# Mutations in a minibinder against a YopX domain protein

The target is a bacterial YopX protein domain-containing protein.

Target sequence: MLKIKDFIFQDDWGDRRSCLMFFKADREESASWAVDIGFKPGDFEGNEISPSICINPIDTDKSDVKELVGTTFSVKTVEESEEREDSFYIYENEPLIEYRIEVLDIVEAKAHIKCNGVLILDGYAEPWIEERFEIDSWIPVIESVQDWDKLAL

Starting binder sequence: MEYYIRLDRIEEMLRRNGLVLKEGPLNIAEDDEVVGVRYDEEKNEVTLFVEDEDGDINEKTYELEER

Folding the sequences together gives this model.
């Protein structure tokens, strides 16, 4: 689920686009992991909206996805979020102001993700209208091309 | 940006699994979205399920080769 103010967006369990992707190390690059989470439409502030978050690859020295359990990663400035191209979509696709993402558990090829931070609610306002968000979701783990059946129609 | 499967995620997973497109890169029309992915090991192909603006889902298949 995603919480913004007092509003709760439900996970989209039928959305095969939410996942933690684990990219195995090879000769040239260390392993990395990325998180994409989509949420069911909600009537937020009078508008039907389907929010989503995109956290681009985070480098890790772990060789197996289950070793990510207990890992945290933080971005503390909007400049770093922009350089990483991390984003939060609500009304528009915007960089995150700050966030902390945790991998709490991995069970039966699903990851328990907690992500808290500050999003840009209205990037056209001066100053920006910002809001705290809280994510607590279970999402599929994709670690090989064979796991793409979880994303097939 | 709405939630869909990014092309760069798909290409990265292929590469990390020792696979490359025979002819690439992956592409879709500007207003289309990838809503599913299938790997066929026997044919060594990847298929993108692509939703257009009208909500119709089309398949786009790419041949793979080992690096």
């Amino acid at each position: 689920m995603l919480k913004i103010k007092d509003f709760i967006f439900q996970d989209d369990w039928g959305d095969r686009r939410s996942c933690l992707m684990f990219f195995k190390a090879d000769r040239e690059e260390s392993a990395s992991w990325a998180v994409d989470i989509g949420f069911k439409p909600g009537d937020f502030e009078g508008n039907e909206i389907s929010p989503s978050i995109c956290i681009n690859p985070i480098d890790t020295d772990k060789s197996d996805v289950k070793e990510l359990v207990g890992t945290t990663f933080s971005v503390k400035t909007v400049e770093e979020s922009e350089e990483r191209e991390d984003s939060f979509y609500i009304y528009e696709n915007e960089p995150l102001i700050e966030y902390r993402i945790e991998v709490l558990d991995i069970v039966e090829a699903k990851a328990h993700i907690k992500c808290n931070g500050v999003l840009i609610l209205d990037g056209y306002a001066e100053p920006w209208i910002e809001e705290r968000f809280e994510i607590d979701s279970w999402i599929p783990v994709i670690e090989s091309v064979q796991d793409w059946d979880k994303l097939a129609l | 940006m709405e939630y869909y499967i990014r092309l760069d995620r798909i290409e990265e997973m292929l590469r990390r699994n020792g696979l490359v497109l025979k002819e690439g890169p992956l592409n879709i029309a500007e207003d289309d979205e990838v809503v599913g992915v299938r790997y066929d090991e026997e044919k060594n192909e990847v298929t993108l399920f692509v939703e257009d603006e009208d909500g119709d889902i089309n398949e786009k298949t790419y041949e793979l080769e080992e690096r």

All structures and effects on binding described here are computer predictions, not measurements.

## The central helix

The first candidate combines M13L and V37I in the binder. Helix residue M13 lies against target M21, F23, I142, E143, S144 and W148, while strand residue V37 touches target W148 and forms a backbone hydrogen bond with target L151. The predicted affinity of this variant, set against the starting sequence, comes out about even. L13 no longer reaches target M21 or I142, and I37 keeps W148 but loses the hydrogen bond. New contacts from binder I5, L14 and N17 may compensate. Neither mutation is retained.

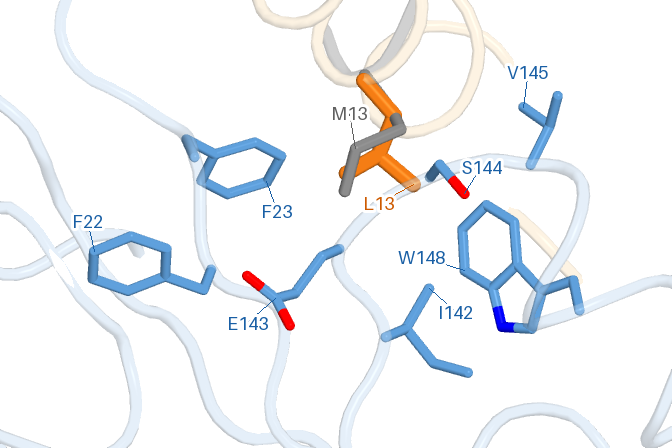
M13L near target F23, I142 and W148, with the old side chain in gray, the new one in orange and target residues in blue. Each close-up shows one of several predicted models, with close polar atoms joined by dashes; the text counts only contacts that most of the models share.

M13F puts an aromatic ring among the same target residues that surround the methionine. All told, this variant is predicted to bind more weakly. F13 keeps those contacts and adds target V145, but binder R9 loses target M21 and binder Y3 loses target D15. The rigid ring may fit less comfortably than a flexible chain, and M13 stays.

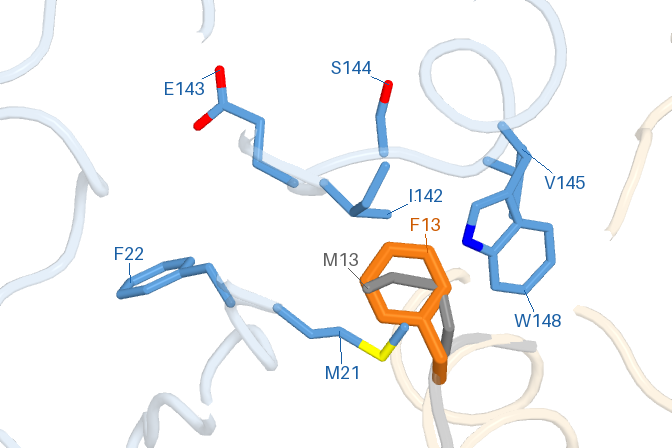
M13F beside target M21, I142, V145 and W148.

## The terminal loops and the helix-strand face

Y3V shortens a residue in the binder's N-terminal loop, where tyrosine hydrogen-bonds to target D12, touches D15 and R17, and makes a backbone hydrogen bond to R17. Predicted binding after Y3V is better than that of the starting sequence. V3 keeps the hydrogen bond to target R17 and now rests against target I37 and G38, while binder M1 and E2 find new partners. The compact side chain probably lets the loop settle differently, outweighing contacts lost at target L151 and L153. This candidate becomes the parent sequence.

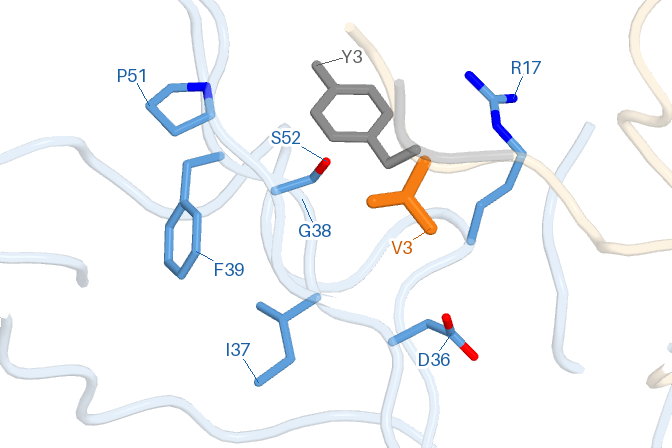
Y3V among target R17, I37 and G38.

The next candidate carries V35H and R67H. Binder V35, on the second strand, touches target R17, and C-terminal R67 forms salt bridges with target D26 and E28. In comparison to the parent sequence, it shows a predicted loss of affinity. H35 still touches R17 and adds a backbone hydrogen bond, whereas H67 has no lasting partner. Histidine is mostly neutral, so lost charge pairing is a plausible cause, though the two effects cannot be separated. Both mutations are dropped.

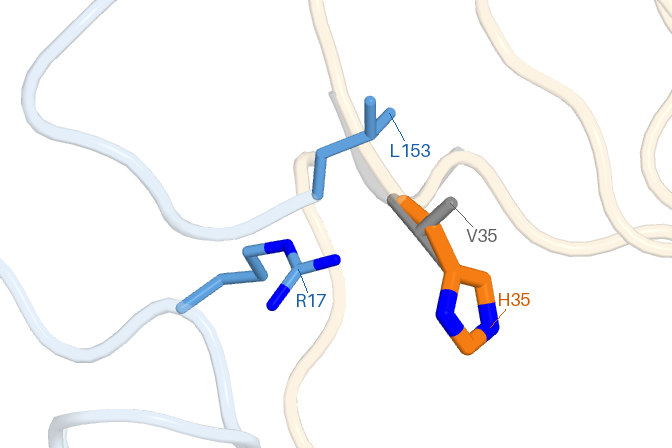
V35H with target R17 and L153.

M13I places a beta-branched residue where methionine spans the target patch from M21 and F23 to W148. Its computed affinity comes out about level with that of the parent sequence. Like leucine, I13 gives up target M21 and I142 but holds F23 and W148, and it also touches V145. The site appears to accept aliphatic side chains of about this size, but the parent sequence keeps M13.

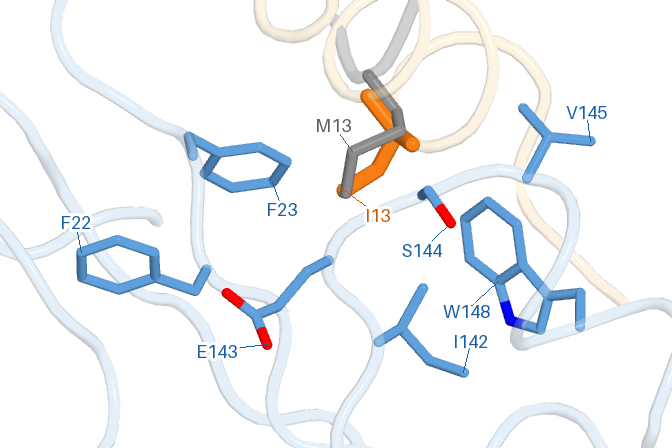
M13I near target F23, V145 and W148.

M1S and R16V enter together. Binder M1 touches target Y89 and makes a backbone hydrogen bond with S50. Binder R16, on the helix, hydrogen-bonds to the backbone of target F23, K24 and S30 and pairs with E29. Overall, the variant is predicted to bind more strongly. S1 makes no persistent contact, and V16 simply lies against target F23 and K24. A small nonpolar group may suit this spot beside an aromatic ring, but the contacts, mostly losses, do not explain the gain. Both mutations join the parent sequence.

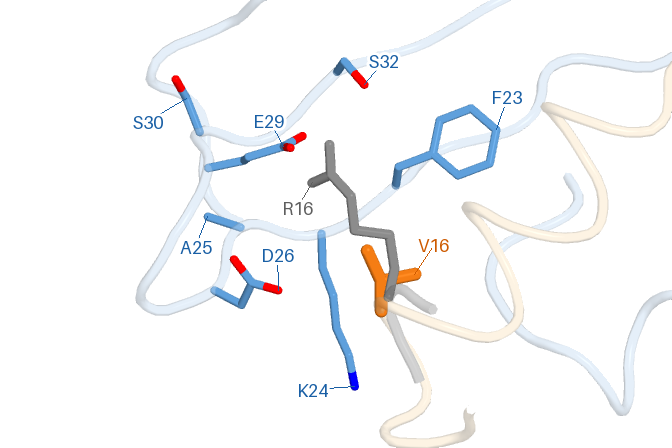
R16V next to target F23, K24, E29 and S30.

## Arginines facing acidic residues

R6H and R15N replace two binder arginines: loop residue R6, now paired with target E85, and helix residue R15, paired with target D26 and E29. Modelled binding after these mutations is worse than that of the parent sequence. H6 touches target C54, N15 makes no stable contact, and binder M13 loses target M21. Removing positive charge opposite the acidic D26–E29 loop probably costs affinity, although H6 may contribute. Neither is kept.

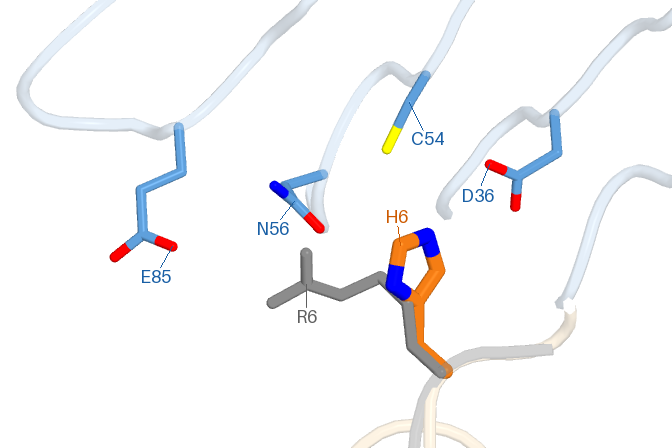
R6H near target C54, N56 and E85.

R38E reverses the charge of a second-strand residue that forms a salt bridge with target D149. Relative to the parent sequence, the binder carrying it shows essentially no change in predicted affinity. E38 only grazes target W148, while binder S1 gains a hydrogen bond to target D15 and binder R15 pairs with target E28. The D149 bridge seems dispensable, or is offset by these gains. R38 remains.

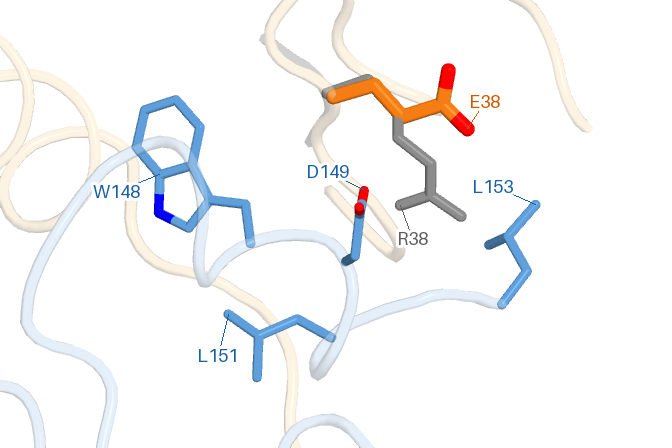
R38E with target W148 and D149.

R6K keeps the positive charge of the binder residue that pairs with target E85. The predicted affinity of this variant comes out ahead of the parent sequence. K6 exchanges the salt bridge for a hydrogen bond to target N56. The slimmer lysine may fit better here, and the E85 pairing appears unnecessary. R6K is carried forward.

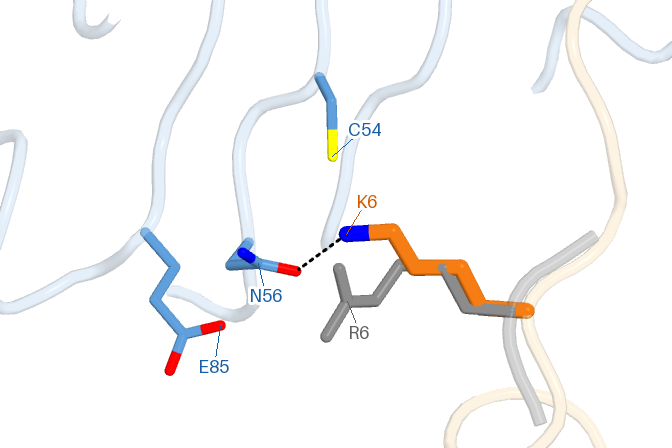
R6K beside target C54, N56 and E85.

## Nonpolar contacts of the helix and strands

M13V and V16Q alter neighboring turns of the binder helix. M13 covers the target patch that includes F23, V145 and W148, and V16 touches target F23 and K24. Taken together, the mutations are predicted to weaken binding greatly. The binder can no longer be placed reliably on the target, so no new contacts can be described. Valine may be too short for the patch, and glutamine may disturb the packing beside F23, but neither is tested alone. The parent sequence stands.

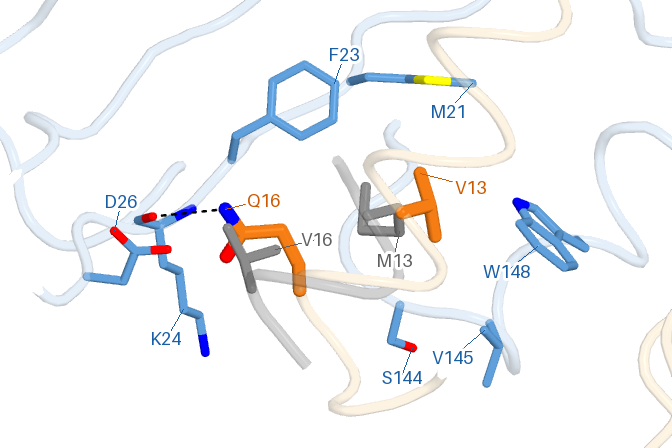
M13V and V16Q with target F23, K24 and W148.

V35P and Y39M both lie on the binder's second strand, where V35 touches target R17 and Y39 lies against target V145, Q146 and W148. Expected binding of this candidate is far worse than that of the parent sequence. P35 leaves the target, M39 retains only V145, and binder V3 and I5 lose interactions with target R17. Proline lacks a backbone NH and may distort the strand, while methionine cannot reproduce the broad tyrosine face. Either could be responsible, and both are discarded.

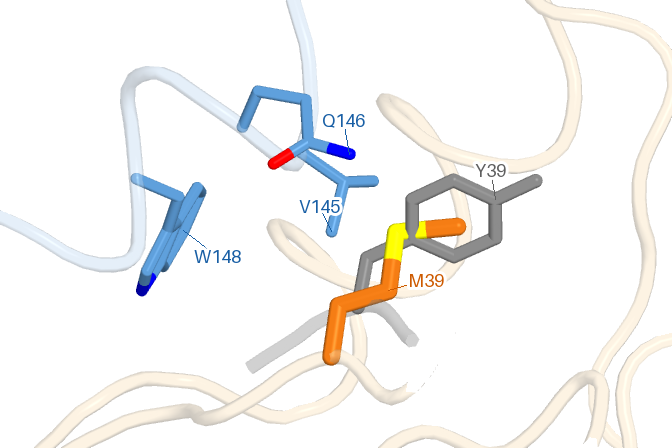
Y39M near target V145, Q146 and W148.

Another candidate pairs Y4G with R38L. Binder Y4 only brushes target R17, and binder R38 forms its salt bridge with target D149. Compared with the parent sequence, it shows a large predicted loss of affinity. Neither new residue holds a contact, and binder V3, I5 and V35 all lose interactions with target R17. Since R38E is tolerated, a loop loosened by glycine is the likelier cause, though leucine cannot be excluded. Neither is adopted.

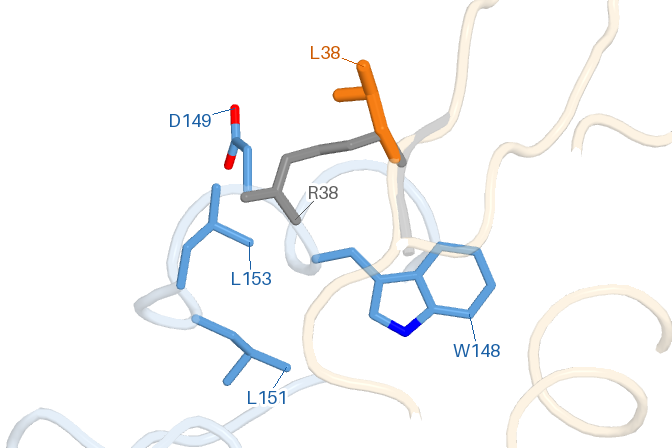
R38L with target W148, D149 and L153.

L21S changes a residue on the binder's first strand that has no regular contact with the target. On balance, the variant is predicted to bind more weakly. S21 also stays clear of the target, but the salt bridges from binder R38 to target D149 and from binder R67 to target D26 disappear. The effect is presumably indirect, perhaps through poorer packing within the binder. L21 stays.

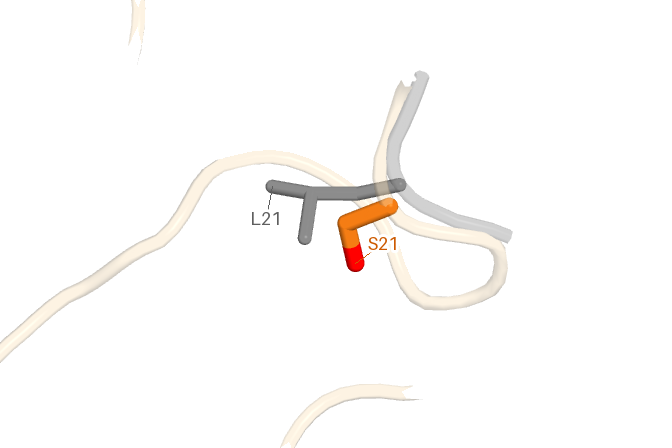
L21S, with no target residue near enough to be drawn.

## Polar positions on the loop and helix

E2R reverses the charge of an N-terminal binder residue that has no consistent partner in the parent sequence. Predicted binding after E2R is on par with that of the parent sequence. R2 makes only glancing contact with target R16, S50 and S52, which suggests a peripheral position. The mutation is not retained.

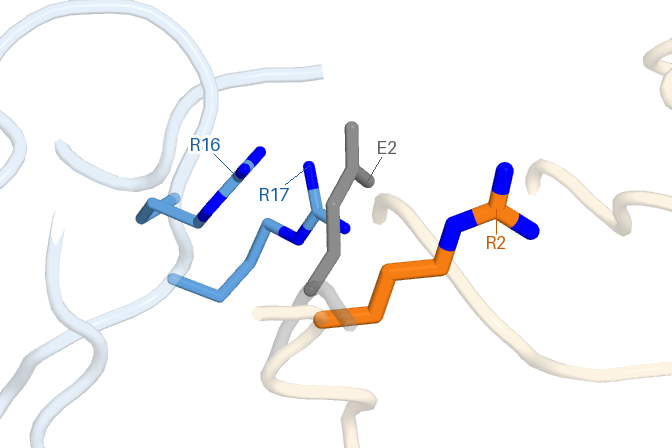
E2R near target R16 and R17.

E2D shortens the same unengaged side chain and is combined with V37I, at the binder position touching target W148. Against the parent sequence, this candidate shows a drop in computed affinity. D2 gains a salt bridge with target R17 and I37 keeps W148, but binder M13 loses target V145 and binder R38 loses its bridge to target D149. The larger isoleucine may shift its neighbors, although it was tolerated alongside M13L, so the cause is uncertain. Both are dropped.

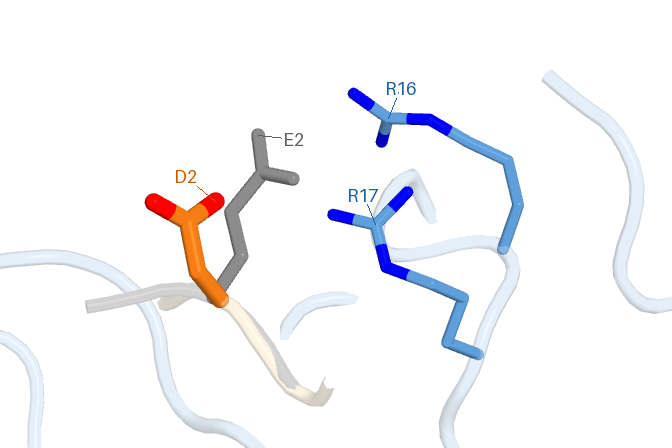
E2D near target R16 and R17.

R15Y substitutes an aromatic ring for the binder arginine that pairs with target D26, E28 and E29. The predicted affinity of this variant falls far behind that of the parent sequence. No reliable bound arrangement emerges. Tyrosine cannot balance the clustered carboxylates, and together with the R6H/R15N result this suggests that position 15 needs a positive charge. R15Y is rejected.

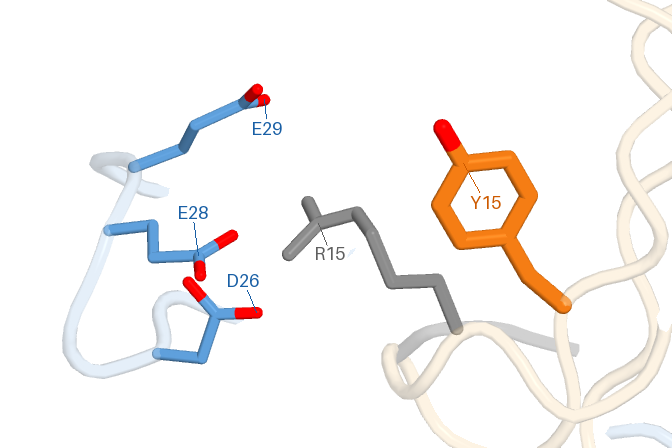
R15Y, laid onto the parent sequence's pose, with target D26, E28 and E29.

R9N and R15K both change the binder helix. R9 touches target M21, F23 and A34, pairs with D36 and hydrogen-bonds to N56, while R15 engages the acidic target loop. All told, this variant is predicted to bind more strongly. K15 preserves the salt bridges to target D26, E28 and E29, and N9 keeps only M21 and F23. Binder R38 gains hydrogen bonds to the backbone of target W148 and L151. Shorter side chains may let the binder seat more closely, though neither mutation can be credited alone. Both are kept.

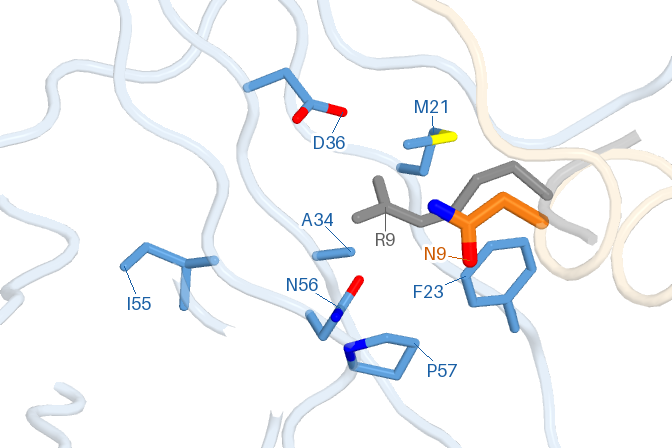
R9N beside target M21, F23, D36 and N56.

## The resulting interface

The best design carries M1S, Y3V, R6K, R9N, R15K and R16V. Its interface is modelled with confidence, and its predicted binding is far better than that of the starting sequence.

Final binder sequence: SEVYIKLDNIEEMLKVNGLVLKEGPLNIAEDDEVVGVRYDEEKNEVTLFVEDEDGDINEKTYELEER

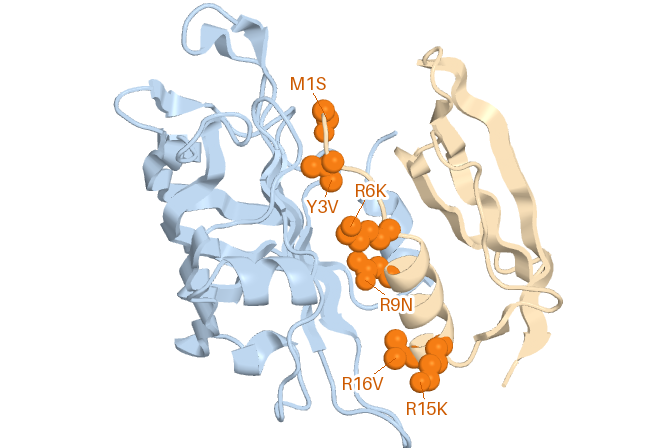
The final complex, with the target in pale blue, the binder in pale orange and side chains that differ from the start as orange spheres.

The predictions favor a nonpolar face over target F23, V145 and W148. Binder position 13 sits at its center and suits methionine or a similarly sized aliphatic residue. Binder I10, L14, V37, Y39 and V46 surround target W148, while N9 and V16 flank target F23. Lysine or arginine is favored at binder position 15, opposite target D26, E28 and E29, with binder R67 possibly helping. At the N-terminus, the predictions prefer valine at position 3, its backbone bonded to target R17, and lysine at position 6, near target C54 and N56. Charge at binder positions 2 and 38 appears to matter little.

The predictions disfavor aromatic residues at binder positions 13 and 15, and serine in place of L21 even though it lies off the interface. Valine at 13, proline at 35 and glycine at 4 are also suspect, though each is seen only alongside another mutation. Extra contacts or salt bridges do not reliably improve predicted affinity for this target.